An isoleucine on a loop, near strands that present a leucine, a methionine, a tyrosine and a glutamate, marks this site on a bacterial cupin type-2 domain-containing protein. An 82-residue minibinder faces it with helices 1 and 4. All structures and outcomes here are computed, not measured.

Target sequence: MNSEIKKQSEARIFMEGAEMCRLYYKTDKLTFGSSQLSPGQTGAVDKGHPNSHEVFFCVRGTVLLMCGDKYYEMHEGDAVLVPPSEPHQLTNIGSEIALVTWSLAPSEN

Starting binder and first lead: SEKAKILDRVVYASRALKNNLDKSEKASKKVMKQISKFLKDPGKKNQRKLRKTLKKEIGKIPATANRVIMKYLIEKLGILLQ

Predicted complex (target, then binder):
């Protein structure tokens, strides 16, 4: 495996509710992407990943992350670890377009 | 101030909840009405009324995402009212 760049225009876009997702990389060891939400929008519920850890990192905006029956208010620079099999969902509770990244390790098949 | 920052977050989270509530649900309509009053006049009286309505109606709201936002609001309004 060699190093490579993937520009934003090359990432695969898909929707999870109102969440605009970009998948950048999926290897056997790591899945990495980003999610964008307009103010007041809520993404779809993700049922969780039984064999993987997932980290959300807030790049821009203010996001409420539902994780199980808990919530975490995320601001720029904050990270949340989502354990295996934990349902989760993002809501933009701020006034600007929110951008988060998500990292899933190992990848799901 | 810290309370001013919390109030700001409560305002935005209230707008998010109002946008996501199902207008066909009776409990959701009650919450939306109280949110509208709070957004027009976010003083302590409407903070208390909103928190009371959220606590009363949360068990009747089917969508988990909306209940999570309601839990957030109940907590933050509690802090503002201390």
């Amino acid at each position: 495996m060699n190093s490579e760049i993937k520009k934003q225009s090359e990432a695969r876009i898909f929707m999870e509710g109102a969440e605009m997702c970009r998948l950048y990389y999926k290897t056997d060891k790591l899945t990495f992407g980003s999610s964008q939400l307009s103010p007041g929008q809520t993404g779809a519920v993700d049922k969780g990943h039984p064999n993987s850890h997932e980290v959300f990192f807030c790049v821009r905006g203010t996001v409420l992350l539902m994780c199980g029956d808990k919530y975490y208010e995320m601001h720029e620079g904050d990270a949340v670890l989502v354990p295996p099999s934990e349902p989760h969902q993002l809501t933009n509770i701020g006034s600007e377009i929110a951008l988060v990244t998500w990292s899933l390790a190992p990848s799901e098949n | 101030s810290e309370k001013a920052k919390i109030l700001d977050r409560v305002v935005y989270a209230s707008r998010a909840l109002k946008n996501n509530l199902d207008k066909s649900e009776k409990a959701s309509k009650k919450v939306m009405k109280q949110i509208s009053k709070f957004l027009k006049d976010p003083g302590k009286k409407n903070q208390r009324k909103l928190r009371k309505t959220l606590k009363k109606e949360i068990g009747k709201i089917p969508a988990t995402a909306n209940r999570v936002i309601m839990k957030y609001l109940i907590e933050k309004l509690g802090i503002l009212l201390q």

Round 1 mutates binder Glu75 to Asp, and predicted engagement of the target strengthens. Both acids hydrogen-bond from helix 4 to target Tyr71. Elsewhere, binder Arg9 trades target His75 for Ile93, and binder Asn20 and Val68 gain target Thr42 and Asp69, while binder Lys71 loses a backbone hydrogen bond and binder Tyr72 some packing. The shorter acid may let the helices settle differently. Asp75 is carried forward.

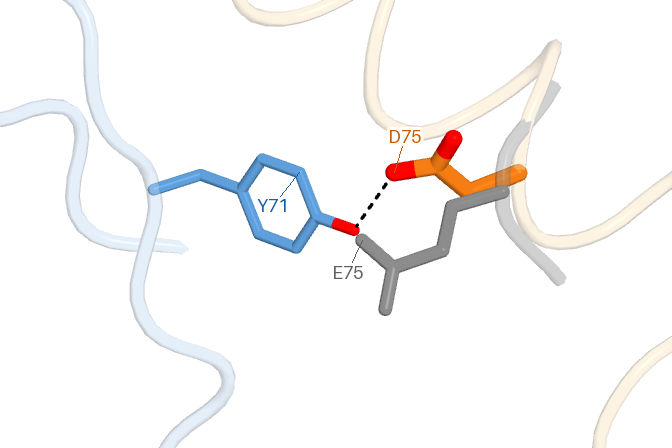
Glu75 to Asp beside target Tyr71, with the old side chain gray, the new one orange and the target blue. Dashes in these pictures mark polar contacts in a single prediction; the description keeps to bonds found in a majority of the models.

Round 2 mutates binder Tyr12 to Lys and Lys76 to Asn. Binding is expected to be far looser than for the current lead. Tyr12 on helix 1 covers target Pro39, Gly40 and Ile93 through Ser95, while Lys76 on helix 4 forms a salt bridge with target Glu73. The variant cannot be placed reliably, and losing either the ring or the charge could be responsible.

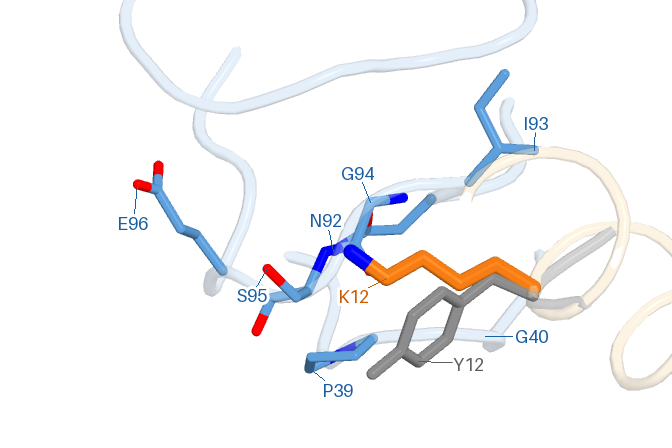
Tyr12 to Lys, overlaid on the earlier pose near target Pro39 and Ile93.

Round 3 mutates binder Arg9 to Met and Ala16 to Gln, both on helix 1. Against the current lead, the prediction is much worse. Arg9 pairs with target Glu73 and lies against Ile93, while Ala16 grazes target Gly40, Thr42 and Thr91. Methionine cannot keep the salt bridge and glutamine may crowd the loop, but the effects are not separated.

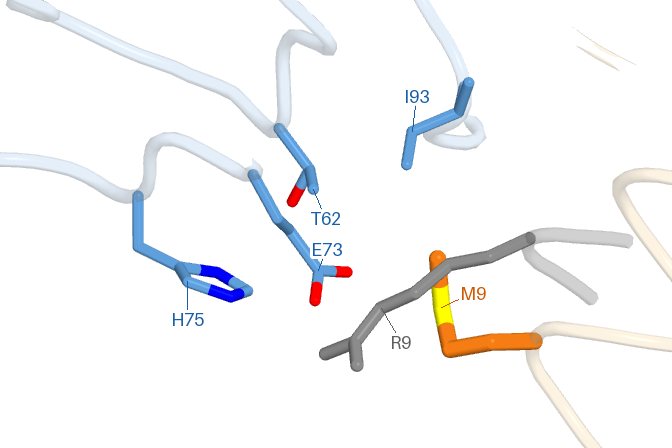
Arg9 to Met near target Glu73 and Ile93.

Round 4 mutates binder Asn20 to Arg and Tyr72 to Arg. Predicted affinity drops sharply. In the current lead, Asn20 on helix 1 touches target Thr42, and Tyr72 on helix 4 nestles among target Leu64, Tyr71 and Ile93 while hydrogen-bonding to Glu73. A charge probably suits that greasy patch poorly, though either arginine could be at fault.

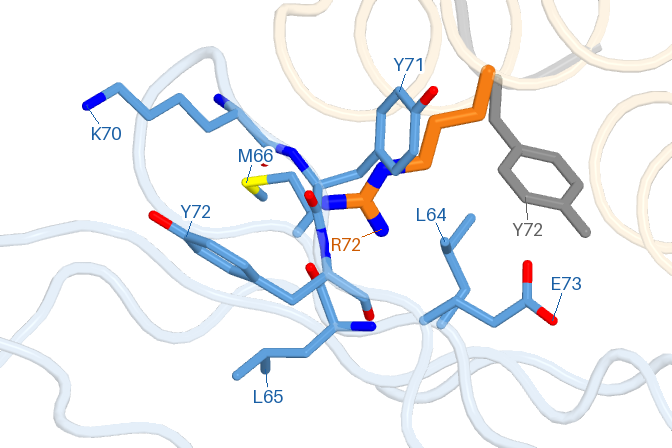
Binder Tyr72 to Arg, overlaid on the earlier pose near target Leu64, Tyr71 and Glu73.

Round 5 mutates binder Ala65 to Glu, and modelled engagement intensifies. The alanine on helix 4 only brushes target Val45, Met66 and Gln89, whereas glutamate rests against Val45 and Gln89. No salt bridge appears, so the benefit plausibly comes from longer reach. Glu65 joins Asp75 in the current lead.

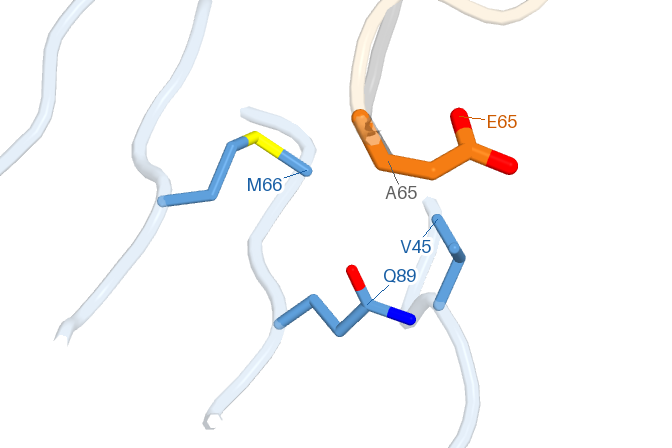
Ala65 to Glu beside target Val45, Met66 and Gln89.

Round 6 mutates binder Val68 to Asp. The variant is predicted to bind far more loosely than the current lead. This helix 4 valine sits against target Met66, Asp69 and Tyr71. Aspartate would replace a hydrophobic contact with a charge next to another acid, which may explain why no dependable complex emerges.

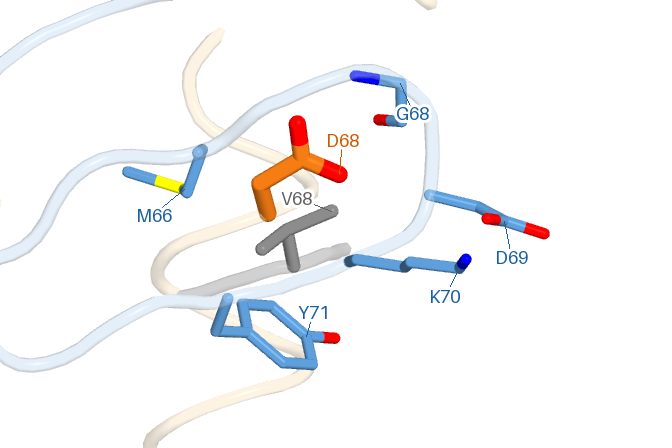
Val68 to Asp among target Met66, Asp69 and Tyr71.

Round 7 mutates binder Ala13 to Val, and the computed result is much worse than for the current lead. Ala13 on helix 1 lies directly against target Ile93. Valine is also hydrophobic, but its two extra methyl groups probably find no room at such close range.

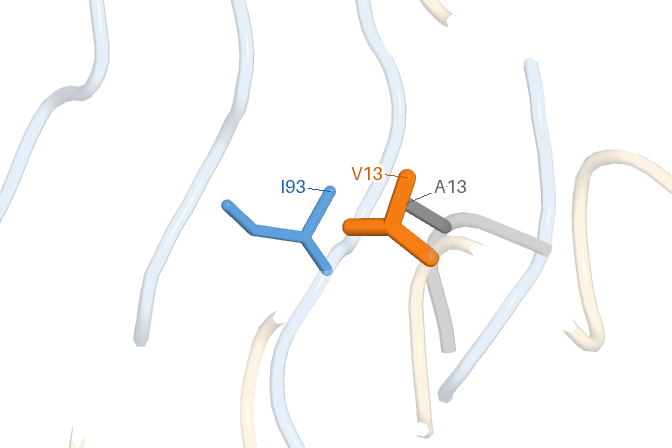
Ala13 to Val facing target Ile93.

Round 8 mutates binder Ala13 to Lys and Lys76 to His. Predicted affinity falls steeply. Lysine puts a long, charged chain where alanine meets target Ile93, and histidine, shorter than lysine and mostly neutral, is unlikely to preserve the salt bridge to target Glu73. Either could account for the loss.

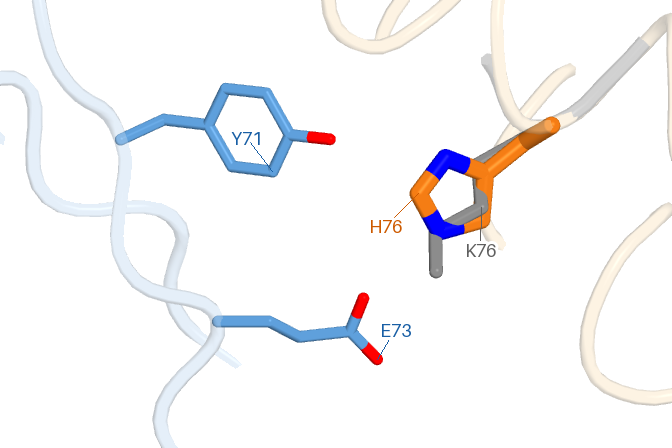
Lys76 to His, overlaid on the earlier pose near target Tyr71 and Glu73.

Round 9 mutates binder Tyr72 to Leu, and predicted engagement wanes dramatically. Leucine remains hydrophobic, but it has no hydroxyl for target Glu73 and no broad ring to span target Leu64, Tyr71 and Ile93. Greasiness alone seems insufficient here.

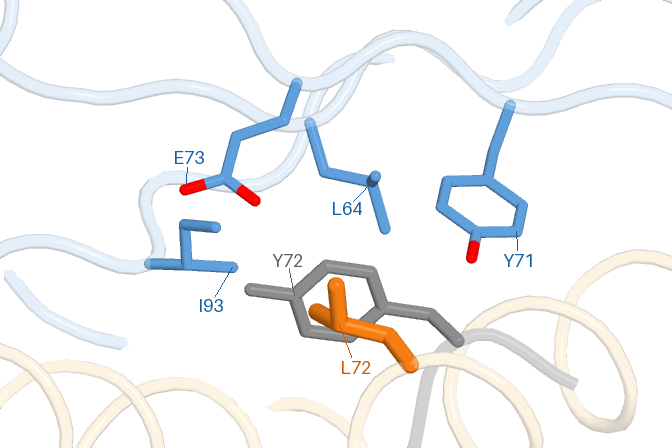
Binder Tyr72 to Leu among target Leu64, Tyr71, Glu73 and Ile93.

Round 10 mutates binder Ala16 to Leu. Expected binding is much looser than for the current lead. Ala16 now rests on target Gly40, where the absence of a side chain lets the helix approach the loop backbone. Leucine would likely push the two apart.

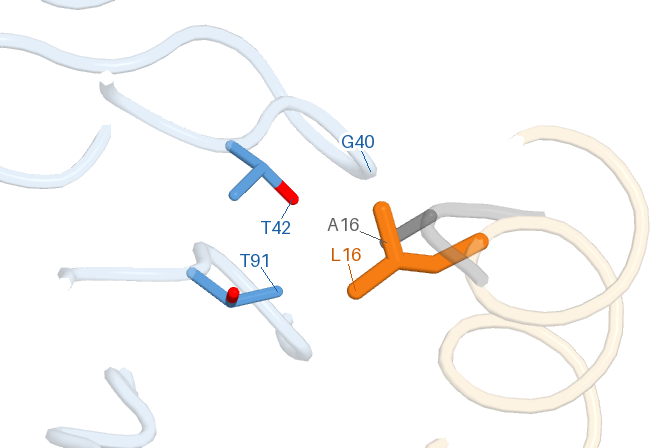
Ala16 to Leu near target Gly40, Thr42 and Thr91.

Round 11 mutates binder Thr64 to Asn and Ile69 to Tyr, both on helix 4. The pair is predicted to fare far worse than the current lead. Thr64 only skims target Gly68, as Ile69 does target Leu64 and Thr91. Such light contacts do not explain the result, although tyrosine may be too bulky.

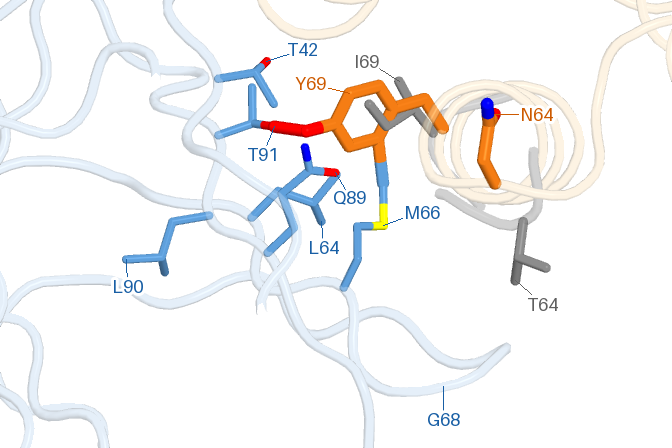
Thr64 to Asn and Ile69 to Tyr near target Leu64, Gly68 and Thr91.

Round 12 mutates binder Asn20 to Phe, and predicted affinity goes down heavily. Asn20 makes glancing contact with target Thr42 and Gln89. A rigid ring without hydrogen-bonding groups is probably a poor match for these polar neighbours.

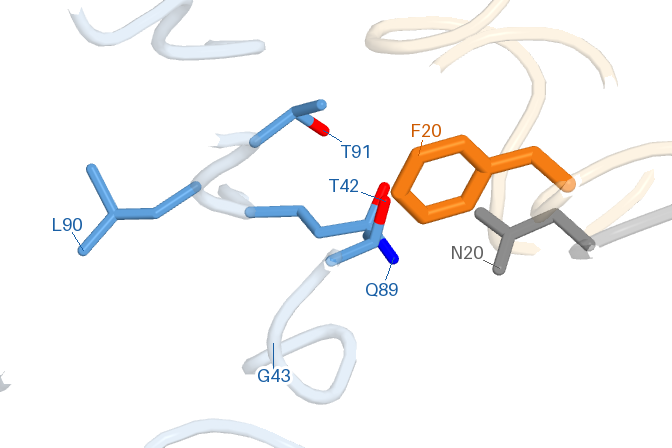
Asn20 to Phe, overlaid on the earlier pose near target Thr42 and Gln89.

Round 13 mutates binder Val68 to Leu. Modelled engagement persists about unchanged. Leucine keeps target Met66 and Asp69 and exchanges Tyr71 for Lys70. Binder Asn19 and Asn20 gain hydrogen bonds to the target's Gly40 backbone and Thr42 respectively, while binder Glu65 loses target Val45. Gains and losses appear to cancel, and the current lead keeps valine.

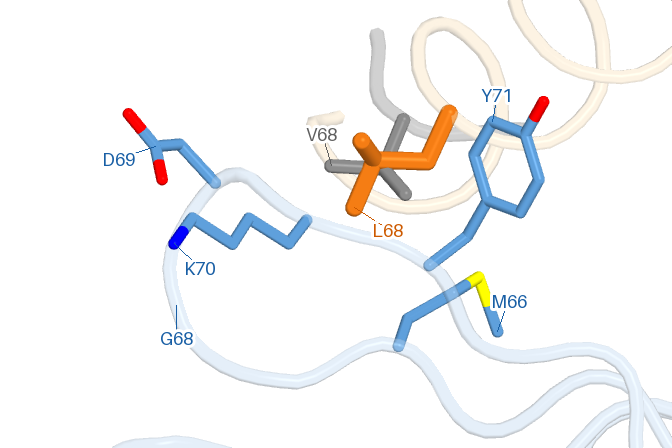
Val68 to Leu among target Met66, Asp69, Lys70 and Tyr71.

Round 14 mutates binder Tyr12 to Arg and Ala16 to Leu. The binder is expected to hold far more weakly than the current lead. Arginine removes the ring lying over target Pro39 and Ile93 through Ser95, and leucine again adds bulk by target Gly40. Since that leucine is very damaging alone, arginine's share is unknown.

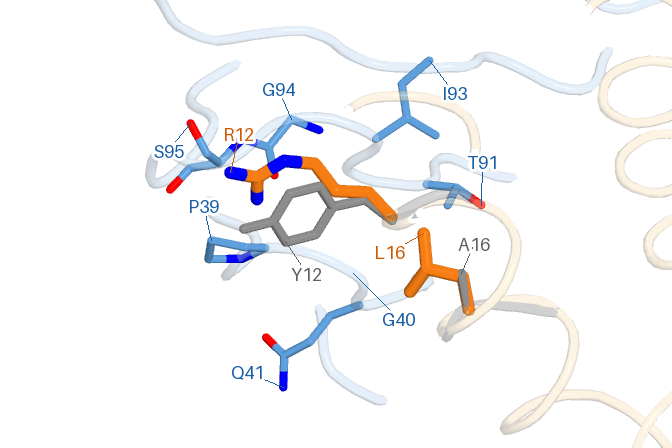
Tyr12 to Arg and Ala16 to Leu, overlaid on the earlier pose near target Pro39, Gly40 and Ile93.

Round 15 mutates binder Ala13 to Trp and Thr64 to Asn. Relative to the current lead, the prediction is far worse. Ala13 abuts target Ile93, whereas Thr64 hardly reaches target Gly68. With even valine disfavored at position 13, tryptophan is the likelier cause, but neither mutation is tested alone.

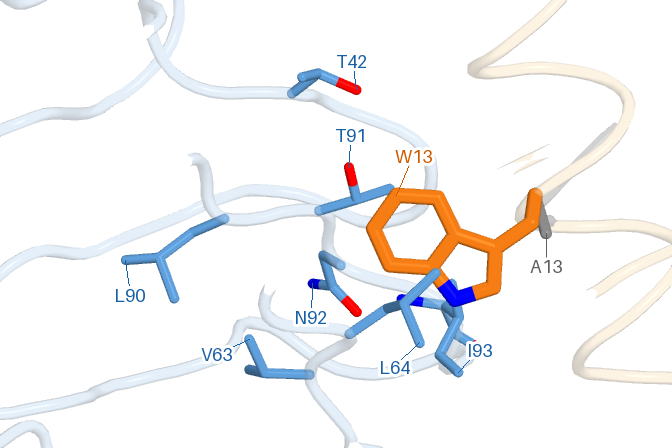
Ala13 to Trp, overlaid on the earlier pose near target Thr91 and Ile93.

Round 16 mutates binder Asp8 to Val and Asn20 to Gln, both on helix 1. Predicted affinity goes up greatly. Glutamine, one methylene longer, hydrogen-bonds to target Gln89, which asparagine merely grazes. Position 8 only brushes target Ile93 before and after, and binder Arg9 gains contact with target Thr62. The new hydrogen bond is an attractive explanation, but removing a charge near the isoleucine may also help, so neither mutation takes sole credit. Both are kept.

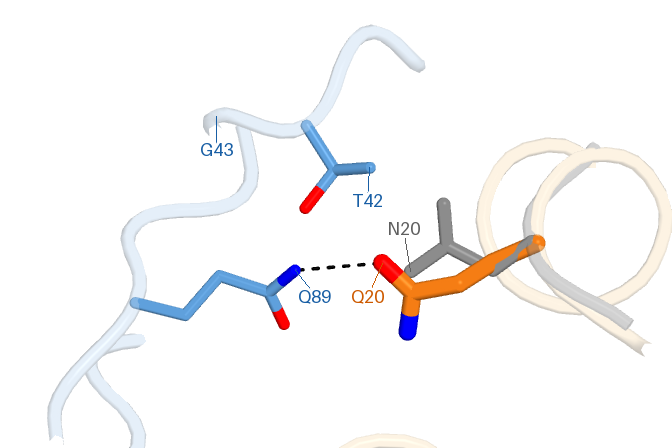
Asn20 to Gln beside target Thr42, Gly43 and Gln89.

The best design overall combines Asp8 to Val, Asn20 to Gln, Ala65 to Glu and Glu75 to Asp. Its interface is modelled with confidence, and it is predicted to bind far better than the start.

Final sequence: SEKAKILVRVVYASRALKNQLDKSEKASKKVMKQISKFLKDPGKKNQRKLRKTLKKEIGKIPATENRVIMKYLIDKLGILLQ

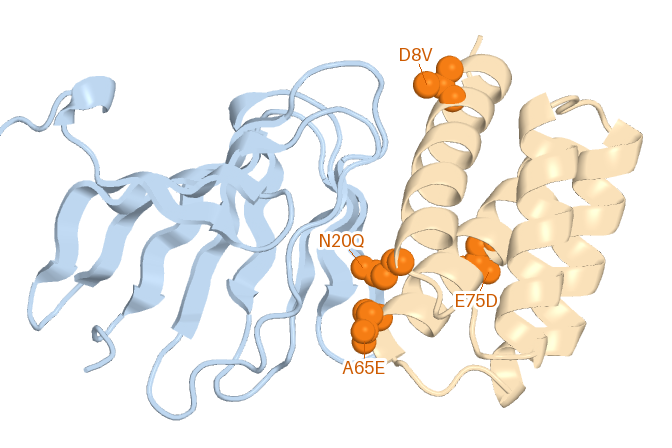
The final complex, with the target pale blue, the binder pale orange and side chains that differ from the start as orange spheres.

The predictions favor a binder that surrounds target Ile93 and covers the nearby strands. Binder Tyr72 supplies a ring for target Leu64, Tyr71 and Ile93 and a hydrogen bond to Glu73. Binder Tyr12 covers the loops, and binder Arg9 and Lys76 offer positive charges to target Glu73, although these three are only ever changed alongside other mutations.

Around them, the favored binder side chains are alanine at 13 and 16, an aliphatic valine or leucine at 68, glutamate at 65, aspartate at 75, and glutamine at 20 together with valine at 8. The predictions argue against added bulk at 13 or 16, phenylalanine at 20, an acid at 68 and giving up the tyrosine at 72.